Mutating a minibinder against a Sulfuracidifex exonuclease

A tyrosine, able to offer both an aromatic ring and a hydroxyl group, sits on a helix at this site on an exonuclease from Sulfuracidifex. The binder is a 66-residue miniprotein. All structures and effects on binding described here are computed, and none is measured.

Target sequence: MDELYVCIHNVASVQKLIDFAKAVYAFSPPISGLVMSKVGGTAAQAGIPEVMKISYKQGKTVMVLPDLKDVIELIKPDKILLISSFAEKEINQSELMEGKRVLLIFNGIENDFQKTEQAIGNHVKIPYVKSDIGPTGLFIAFIYSSIAAGILKIQ

Starting binder: MEEIAERLAKIAEKLAKEPKGDYVLYVSIQKGKEEEIEKIFDSYGFKLEKKVEGYKISVPKLKRKN

Predicted starting complex, target first:
């Protein structure tokens, strides 16, 4: 695996958008980049400017696109994981090593990904997470466990 | 970086043709690459709104009398 991108999708909460960006940048590296899709409401008006400010101050890049199809066209990943507490299948973090450019997608709403969205990649959950803790919590559970397992290296 | 900016411009071009129209994209500043992004989007005729921290890219529906 050469690159690991993360996307937060379908966000209407300013605080969710900001919290997710801060969490991703705390682990960049090994996270290669942040993309946001389908940002609506006050998150678009107030959250995007704040995230762009945070990105600028840390020398990071963020891109905001209308939908997941646009994210995929931009990133051109060879492996896509949709991270959800509602998924049946648990993530096998060794799968990350099978891709050169991996995209992780987190859902910004309390419901699961739509059925059409689930067809985009592997719909998986994080082991031991027994309830929906939101996208930031799921990202932290993923990234911390992957580093602790020796699959991803901290810098 | 030039590759990413061109991909963004092509995505914007596709979005301009969609029936819904009037999409907005955002990209944060990349140190040393500001002129490349501006040049590429200018060549596609898109309006950039430059902020201190990055670009807001307005993608209006195509106006070419169709």
């Amino acid at each position: 695996m050469d690159e690991l991108y993360v996307c937060i999708h379908n966000v209407a909460s300013v605080q969710k958008l900001i919290d997710f960006a801060k969490a991703v940048y705390a682990f960049s590296p090994p996270i290669s980049g942040l993309v946001m899709s389908k940002v609506g409401g006050t998150a678009a008006q107030a959250g995007i400017p704040e995230v762009m400010k945070i990105s600028y101050k840390q020398g990071k890049t963020v891109m905001v696109l209308p939908d997941l199809k646009d994210v995929i066209e931009l990133i051109k990943p060879d492996k896509i994981l949709l991270i959800s507490s509602f998924a049946e299948k648990e993530i096998n973090q060794s799968e990350l090593m099978e891709g050169k450019r991996v995209l992780l997608i987190f859902n910004g709403i309390e419901n699961d990904f739509q059925k059409t969205e689930q067809a985009i990649g592997n719909h998986v959950k994080i082991p031991y997470v027994k309830s929906d803790i939101g996208p930031t919590g799921l990202f932290i559970a993923f990234i911390y466990s992957s580093i602790a397992a020796g699959i991803l290296k901290i810098q | 970086m030039e590759e990413i900016a061109e991909r963004l411009a092509k995505i914007a071009e596709k979005l301009a043709k969609e029936p819904k129209g009037d999409y907005v994209l955002y990209v944060s500043i990349q140190k040393g690459k500001e002129e490349e992004i501006e040049k590429i989007f200018d060549s596609y005729g898109f309006k950039l709104e430059k902020k201190v921290e990055g670009y807001k890219i307005s993608v209006p529906k195509l106006k070419r009398k169709n």

In the starting design, binder Y26 and S28 pair their strand with target V64 and V62 through backbone hydrogen bonds. The binder's first helix lies across target M63, P66, E73 and L74, while its loop residue E53 meets the target's tyrosine, Y56. Each mutant is made from the best design so far.

What happens with R to N at position 7, I to L at position 11 and S to V at position 28?

Prediction: The combination is harmful, and the starting design stays. Originally, binder R7 and I11 rest against target L74, and S28 hydrogen-bonds to target V62. The mutant cannot be placed reliably on the target, so its contacts offer no explanation.

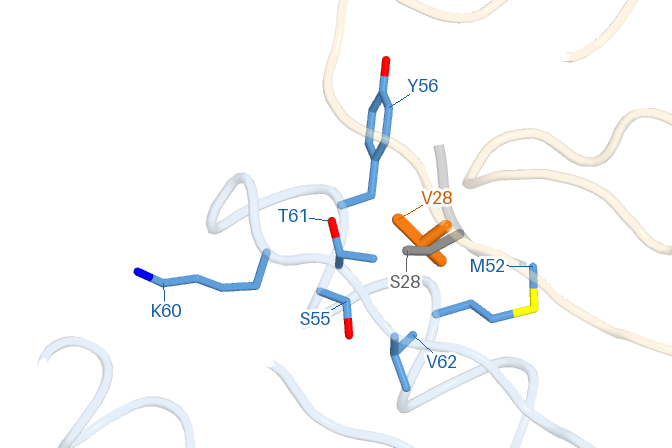
S to V at position 28 near target M52, S55, Y56 and V62, with the old side chain gray, the new one orange and target residues blue. Only one of the repeated predictions is pictured each time, with dashes for its possible hydrogen bonds; only those that persist from model to model count as bonds in the text.

How does I to L at position 11 fare alongside Y to I at position 26?

Prediction: This pair is very harmful and leaves the binding geometry uncertain. Binder Y26 normally reaches from its strand to target I48, M52 and V64. A smaller isoleucine may cover that nonpolar patch poorly, though neither mutation is tested alone.

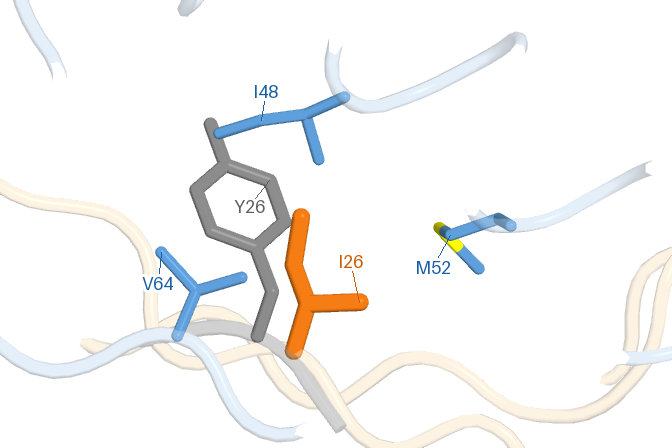
Y to I at position 26, with target I48, M52 and V64.

What does L to K at position 25 do?

Prediction: It is harmful. The binder's leucine lies against target L65 and P66, whereas the lysine mutant has no dependable placement. A charged group is probably a poor match for these nonpolar neighbours.

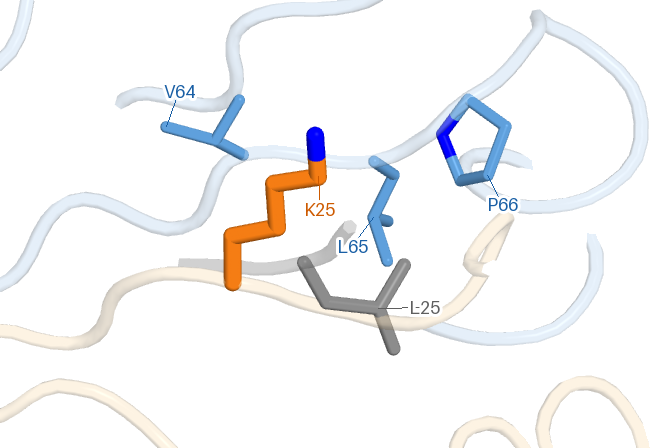
L to K at position 25, with target V64, L65 and P66.

Does E to D at position 53 make a difference?

Prediction: The mutation is harmless but brings no gain, so it is not kept. The shorter acid in this binder loop still meets target M52, K53 and Y56, which suggests that the two acids do much the same job.

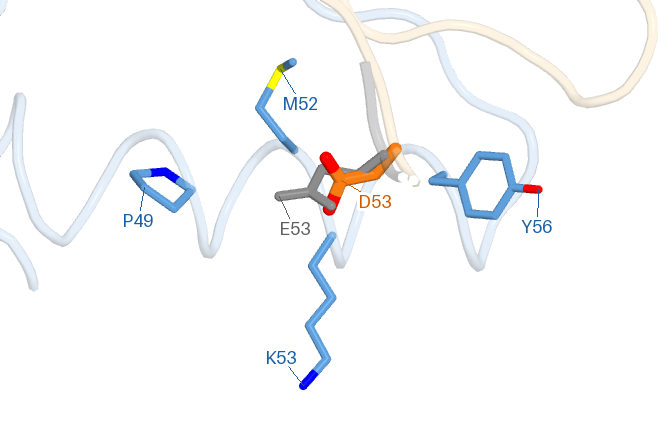
E to D at position 53, with target M52, K53 and Y56.

What about L to E at position 15, S to D at position 28 and Q to N at position 30?

Prediction: Together they are very harmful, and no trustworthy complex emerges. Beforehand, binder L15 touches target P66, while S28 and Q30 hydrogen-bond to target V62 and T61, respectively. Burying new acids near nonpolar residues may be costly, but no single mutation can be blamed.

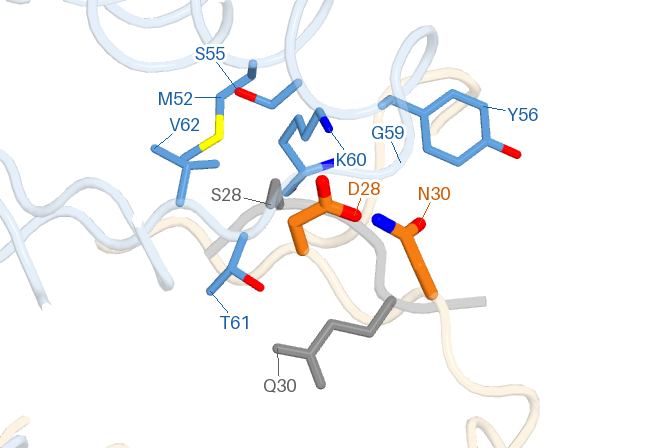
S to D at position 28 and Q to N at position 30, with target M52, T61 and V62.

What follows from E to Y at position 53?

Prediction: This mutation is very helpful and gives the best design so far. Binder Y53 meets the same target residues as the glutamate, M52, K53 and Y56. Its broad ring probably fits the methionine, the lysine's carbon chain and the target's own ring better than either acid does. Elsewhere, binder S28 gains contact with target M52, and binder Q30 loses its hydrogen bond to target T61.

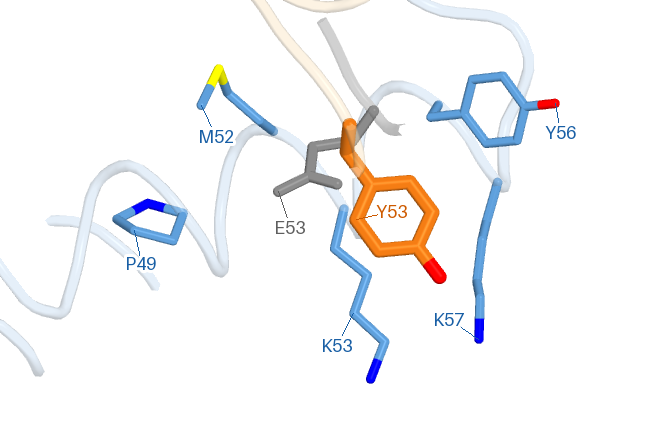
E to Y at position 53, with target M52, K53, Y56 and K57.

With binder Y53 in place, what comes of R to D at position 7 and S to M at position 28?

Prediction: The pair is harmful. Binder D7 forms a salt bridge with target K76 but gives up arginine's packing and its hydrogen bond to the backbone of target L74. Binder M28 reaches farther than serine, to target S55 and Y56, while binder I29 loses touch with Y56. Either exchange could carry the cost.

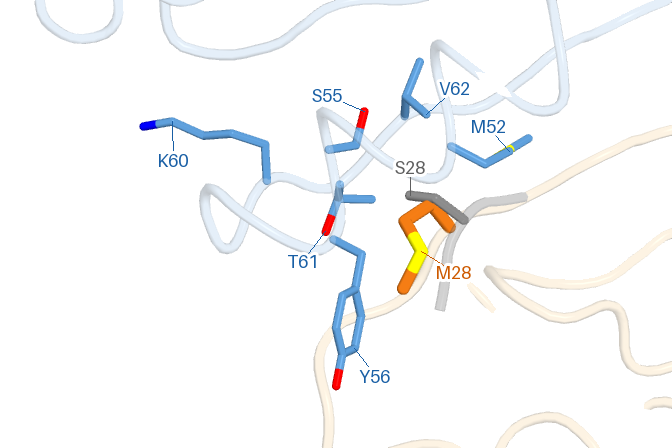
S to M at position 28, with target M52, S55, Y56 and V62.

How does the binder respond to R to E at position 7, K to R at position 14 and Y to Q at position 53?

Prediction: The effect is harmful. Binder E7 also trades the bond to target L74 for a salt bridge with K76. Binder R14 keeps the bridge to target E73 and adds D70, but approaches the positive K69. Binder Q53 keeps the tyrosine's neighbours, though without a ring it may fit them less closely.

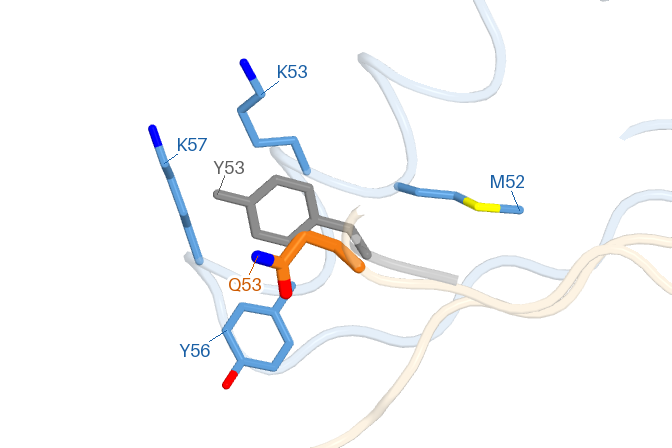
Y to Q at position 53, with target M52, K53, Y56 and K57.

What is the effect of V to T at position 24, S to V at position 28 and Q to P at position 30?

Prediction: The set is neutral and is not carried forward. Binder positions 24 and 30 only graze the target, before and after. Binder V28 keeps the strand pairing and adds packing against target S55, Y56 and V62, while binder I29 loses Y56. Added contacts need not mean a better design.

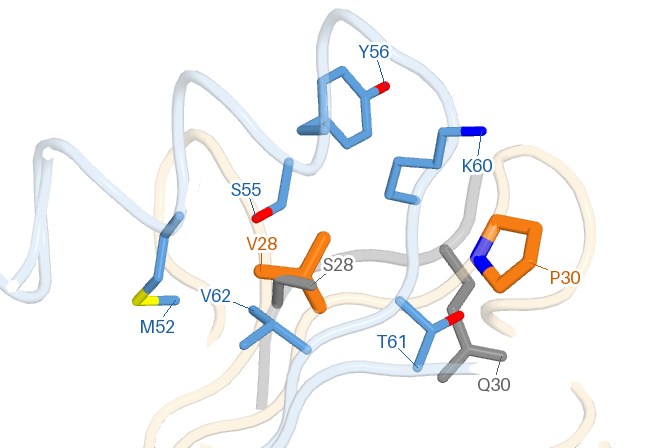
S to V at position 28 and Q to P at position 30, with target S55, Y56, T61 and V62.

And I to L at position 11, S to V at position 28 and I to V at position 29?

Prediction: These are helpful, and all three are kept. On the binder's helix, L11 exchanges target L74 for L65. Binder V28 nestles among target M52, S55, Y56 and V62, and the smaller V29 only brushes Y56. The mutations at 11 and 28 also appear in the harmful first mutant, so their value seems to depend on the surrounding sequence.

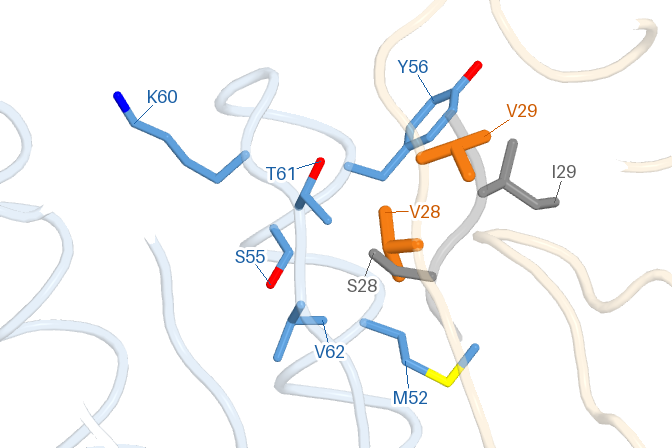
S to V at position 28 and I to V at position 29, with target M52, S55, Y56 and V62.

Where do I to Y at position 4, L to V at position 8 and V to I at position 24 lead?

Prediction: The result is very harmful. Binder Y4 adds target Y5 to its contact with M63, binder V8 meets target M63 instead of L74, and binder I24 makes no lasting contact. Binder R7 also loses its hydrogen bond to target L74, so the altered side chains may disturb how the helix sits.

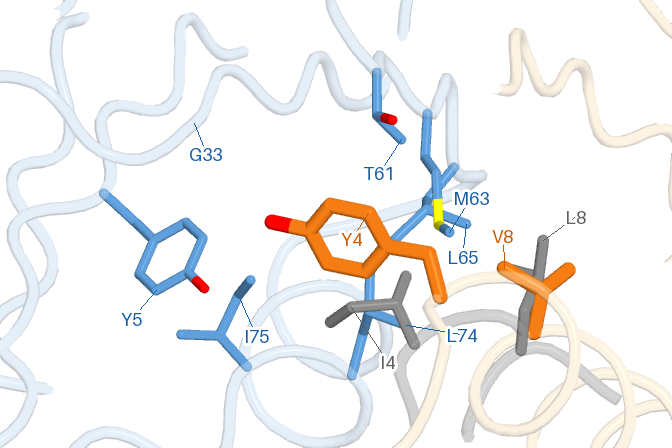
I to Y at position 4 and L to V at position 8, with target Y5, M63 and L74.

What if the mutations are R to N at position 7, L to I at position 25 and Q to P at position 30?

Prediction: They are harmless overall, and the best design so far stays. Binder N7 still hydrogen-bonds to target L74, binder I25 holds target L65 but loses P66, and binder P30 remains peripheral. A new salt bridge from binder E3 to target R101 may offset the lost packing.

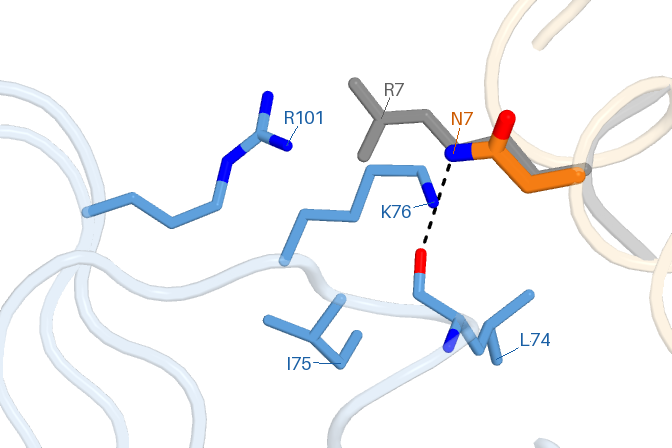
R to N at position 7, with target L74, I75, K76 and R101.

How does R to N at position 7 combine with Y to I at position 23?

Prediction: This combination is very harmful. Binder N7 retains the bond to target L74, but I23 on the binder's strand scarcely reaches target P66, where the tyrosine rested. Binder L15 loses P66 too. Aromatic rings pack well against proline, so uncovering it is a plausible cause, though not an isolated one.

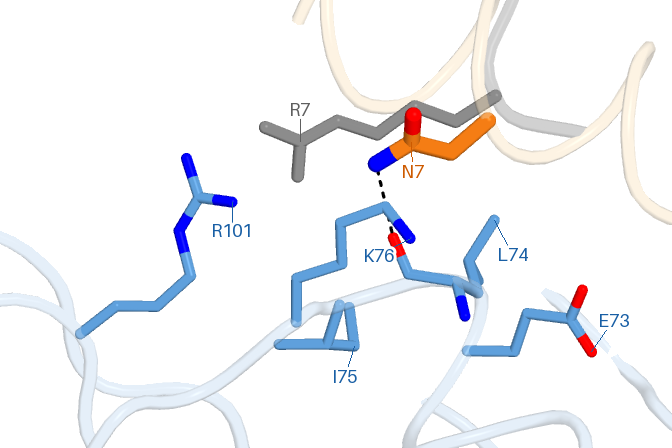
R to N at position 7, with target E73, L74, K76 and R101.

What happens with K to E at position 20, V to S at position 28 and Y to D at position 53?

Prediction: The three are very harmful together. Binder position 20 has no stable target contact in either form. Binder S28 adds hydrogen bonds to the target backbone but gives up packing against S55, Y56 and V62, and binder D53 loses target M52. The polar replacements probably cover this target helix poorly.

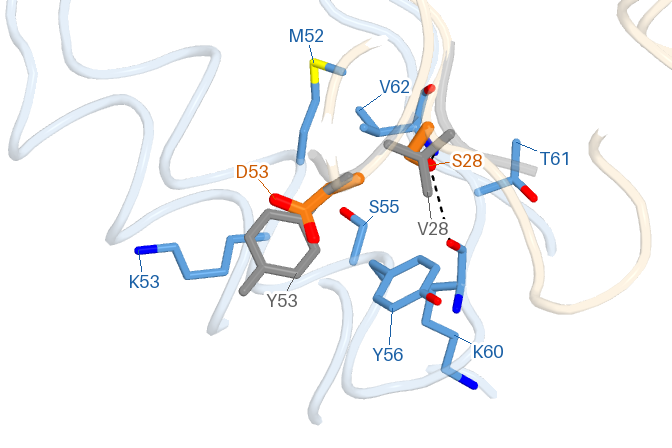
V to S at position 28 and Y to D at position 53, with target M52, K53, Y56 and V62.

What do A to L at position 5 and Q to P at position 30 bring?

Prediction: They are helpful, and both are kept. Binder L5 lightly touches target M63, where alanine had no lasting contact, and binder P30 skims target G59 and T61 as glutamine did. The benefit may be indirect, since binder I4, R7 and L8 gain packing against target L74, K76 and M63, respectively.

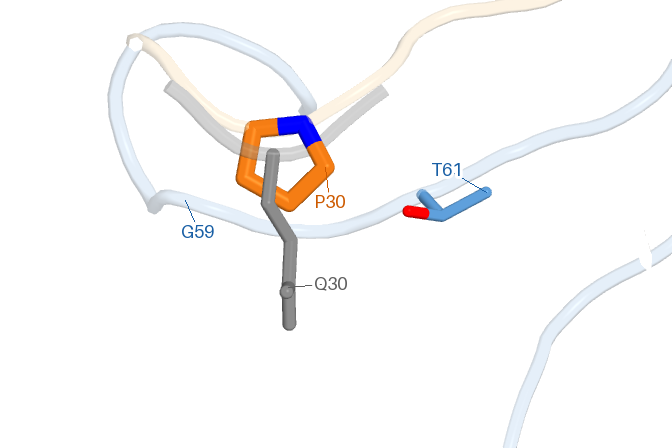
Q to P at position 30, with target G59 and T61.

What does R to N at position 7 do on its own?

Prediction: It is harmful, so arginine stays. Binder N7 preserves the hydrogen bond to target L74 and avoids arginine's like-charge approach to target R101, so local contacts do not explain the result. Farther along, binder L15 loses target P66 and binder E18 loses its salt bridge to target K69, perhaps reflecting a shifted helix.

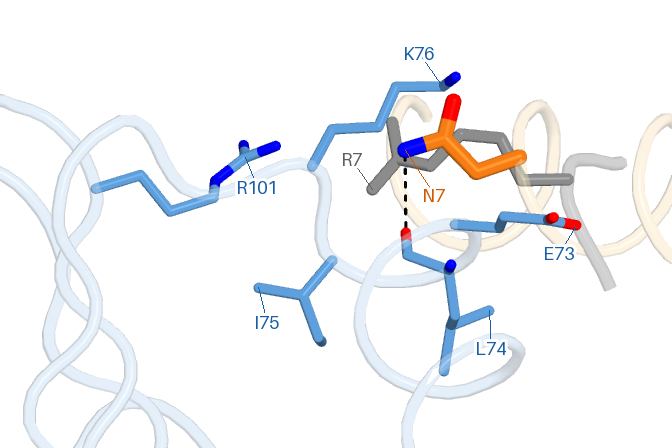
R to N at position 7, with target L74, I75, K76 and R101.

The best design overall carries the new residues L5, L11, V28, V29, P30 and Y53. It is predicted to be far better than the start, with a confidently modelled interface.

Final binder: MEEILERLAKLAEKLAKEPKGDYVLYVVVPKGKEEEIEKIFDSYGFKLEKKVYGYKISVPKLKRKN

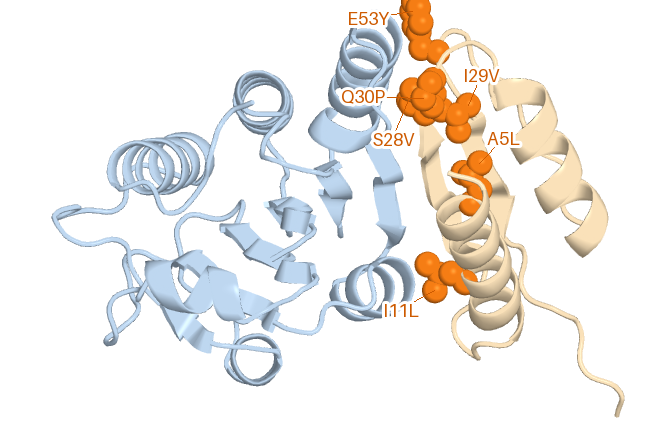
The final complex, with the target pale blue, the binder pale orange and side chains that differ from the start as orange spheres.

Against this target, the predictions favor a binder strand that pairs with target V64 and V62 through positions 26 and 28, flanked by nonpolar packing. The clearest preference is for tyrosine at binder position 53, against target M52, K53 and Y56. Binder position 25 suits a nonpolar side chain beside target L65. Evidence from combined mutations also supports valine at 28 and tyrosines at 23 and 26.

On the binder's helix, the predictions favor aliphatic residues at 4, 8, 11 and 15, covering target M63, L65, P66 and L74, with arginine at 7 reaching the backbone of L74. Binder K14 and E18 supply salt bridges to target E73 and K69. The predictions argue against lysine at binder position 25 and, less directly, against acids at 7, 15 or 28 and against removing the rings at 23, 26 or 53.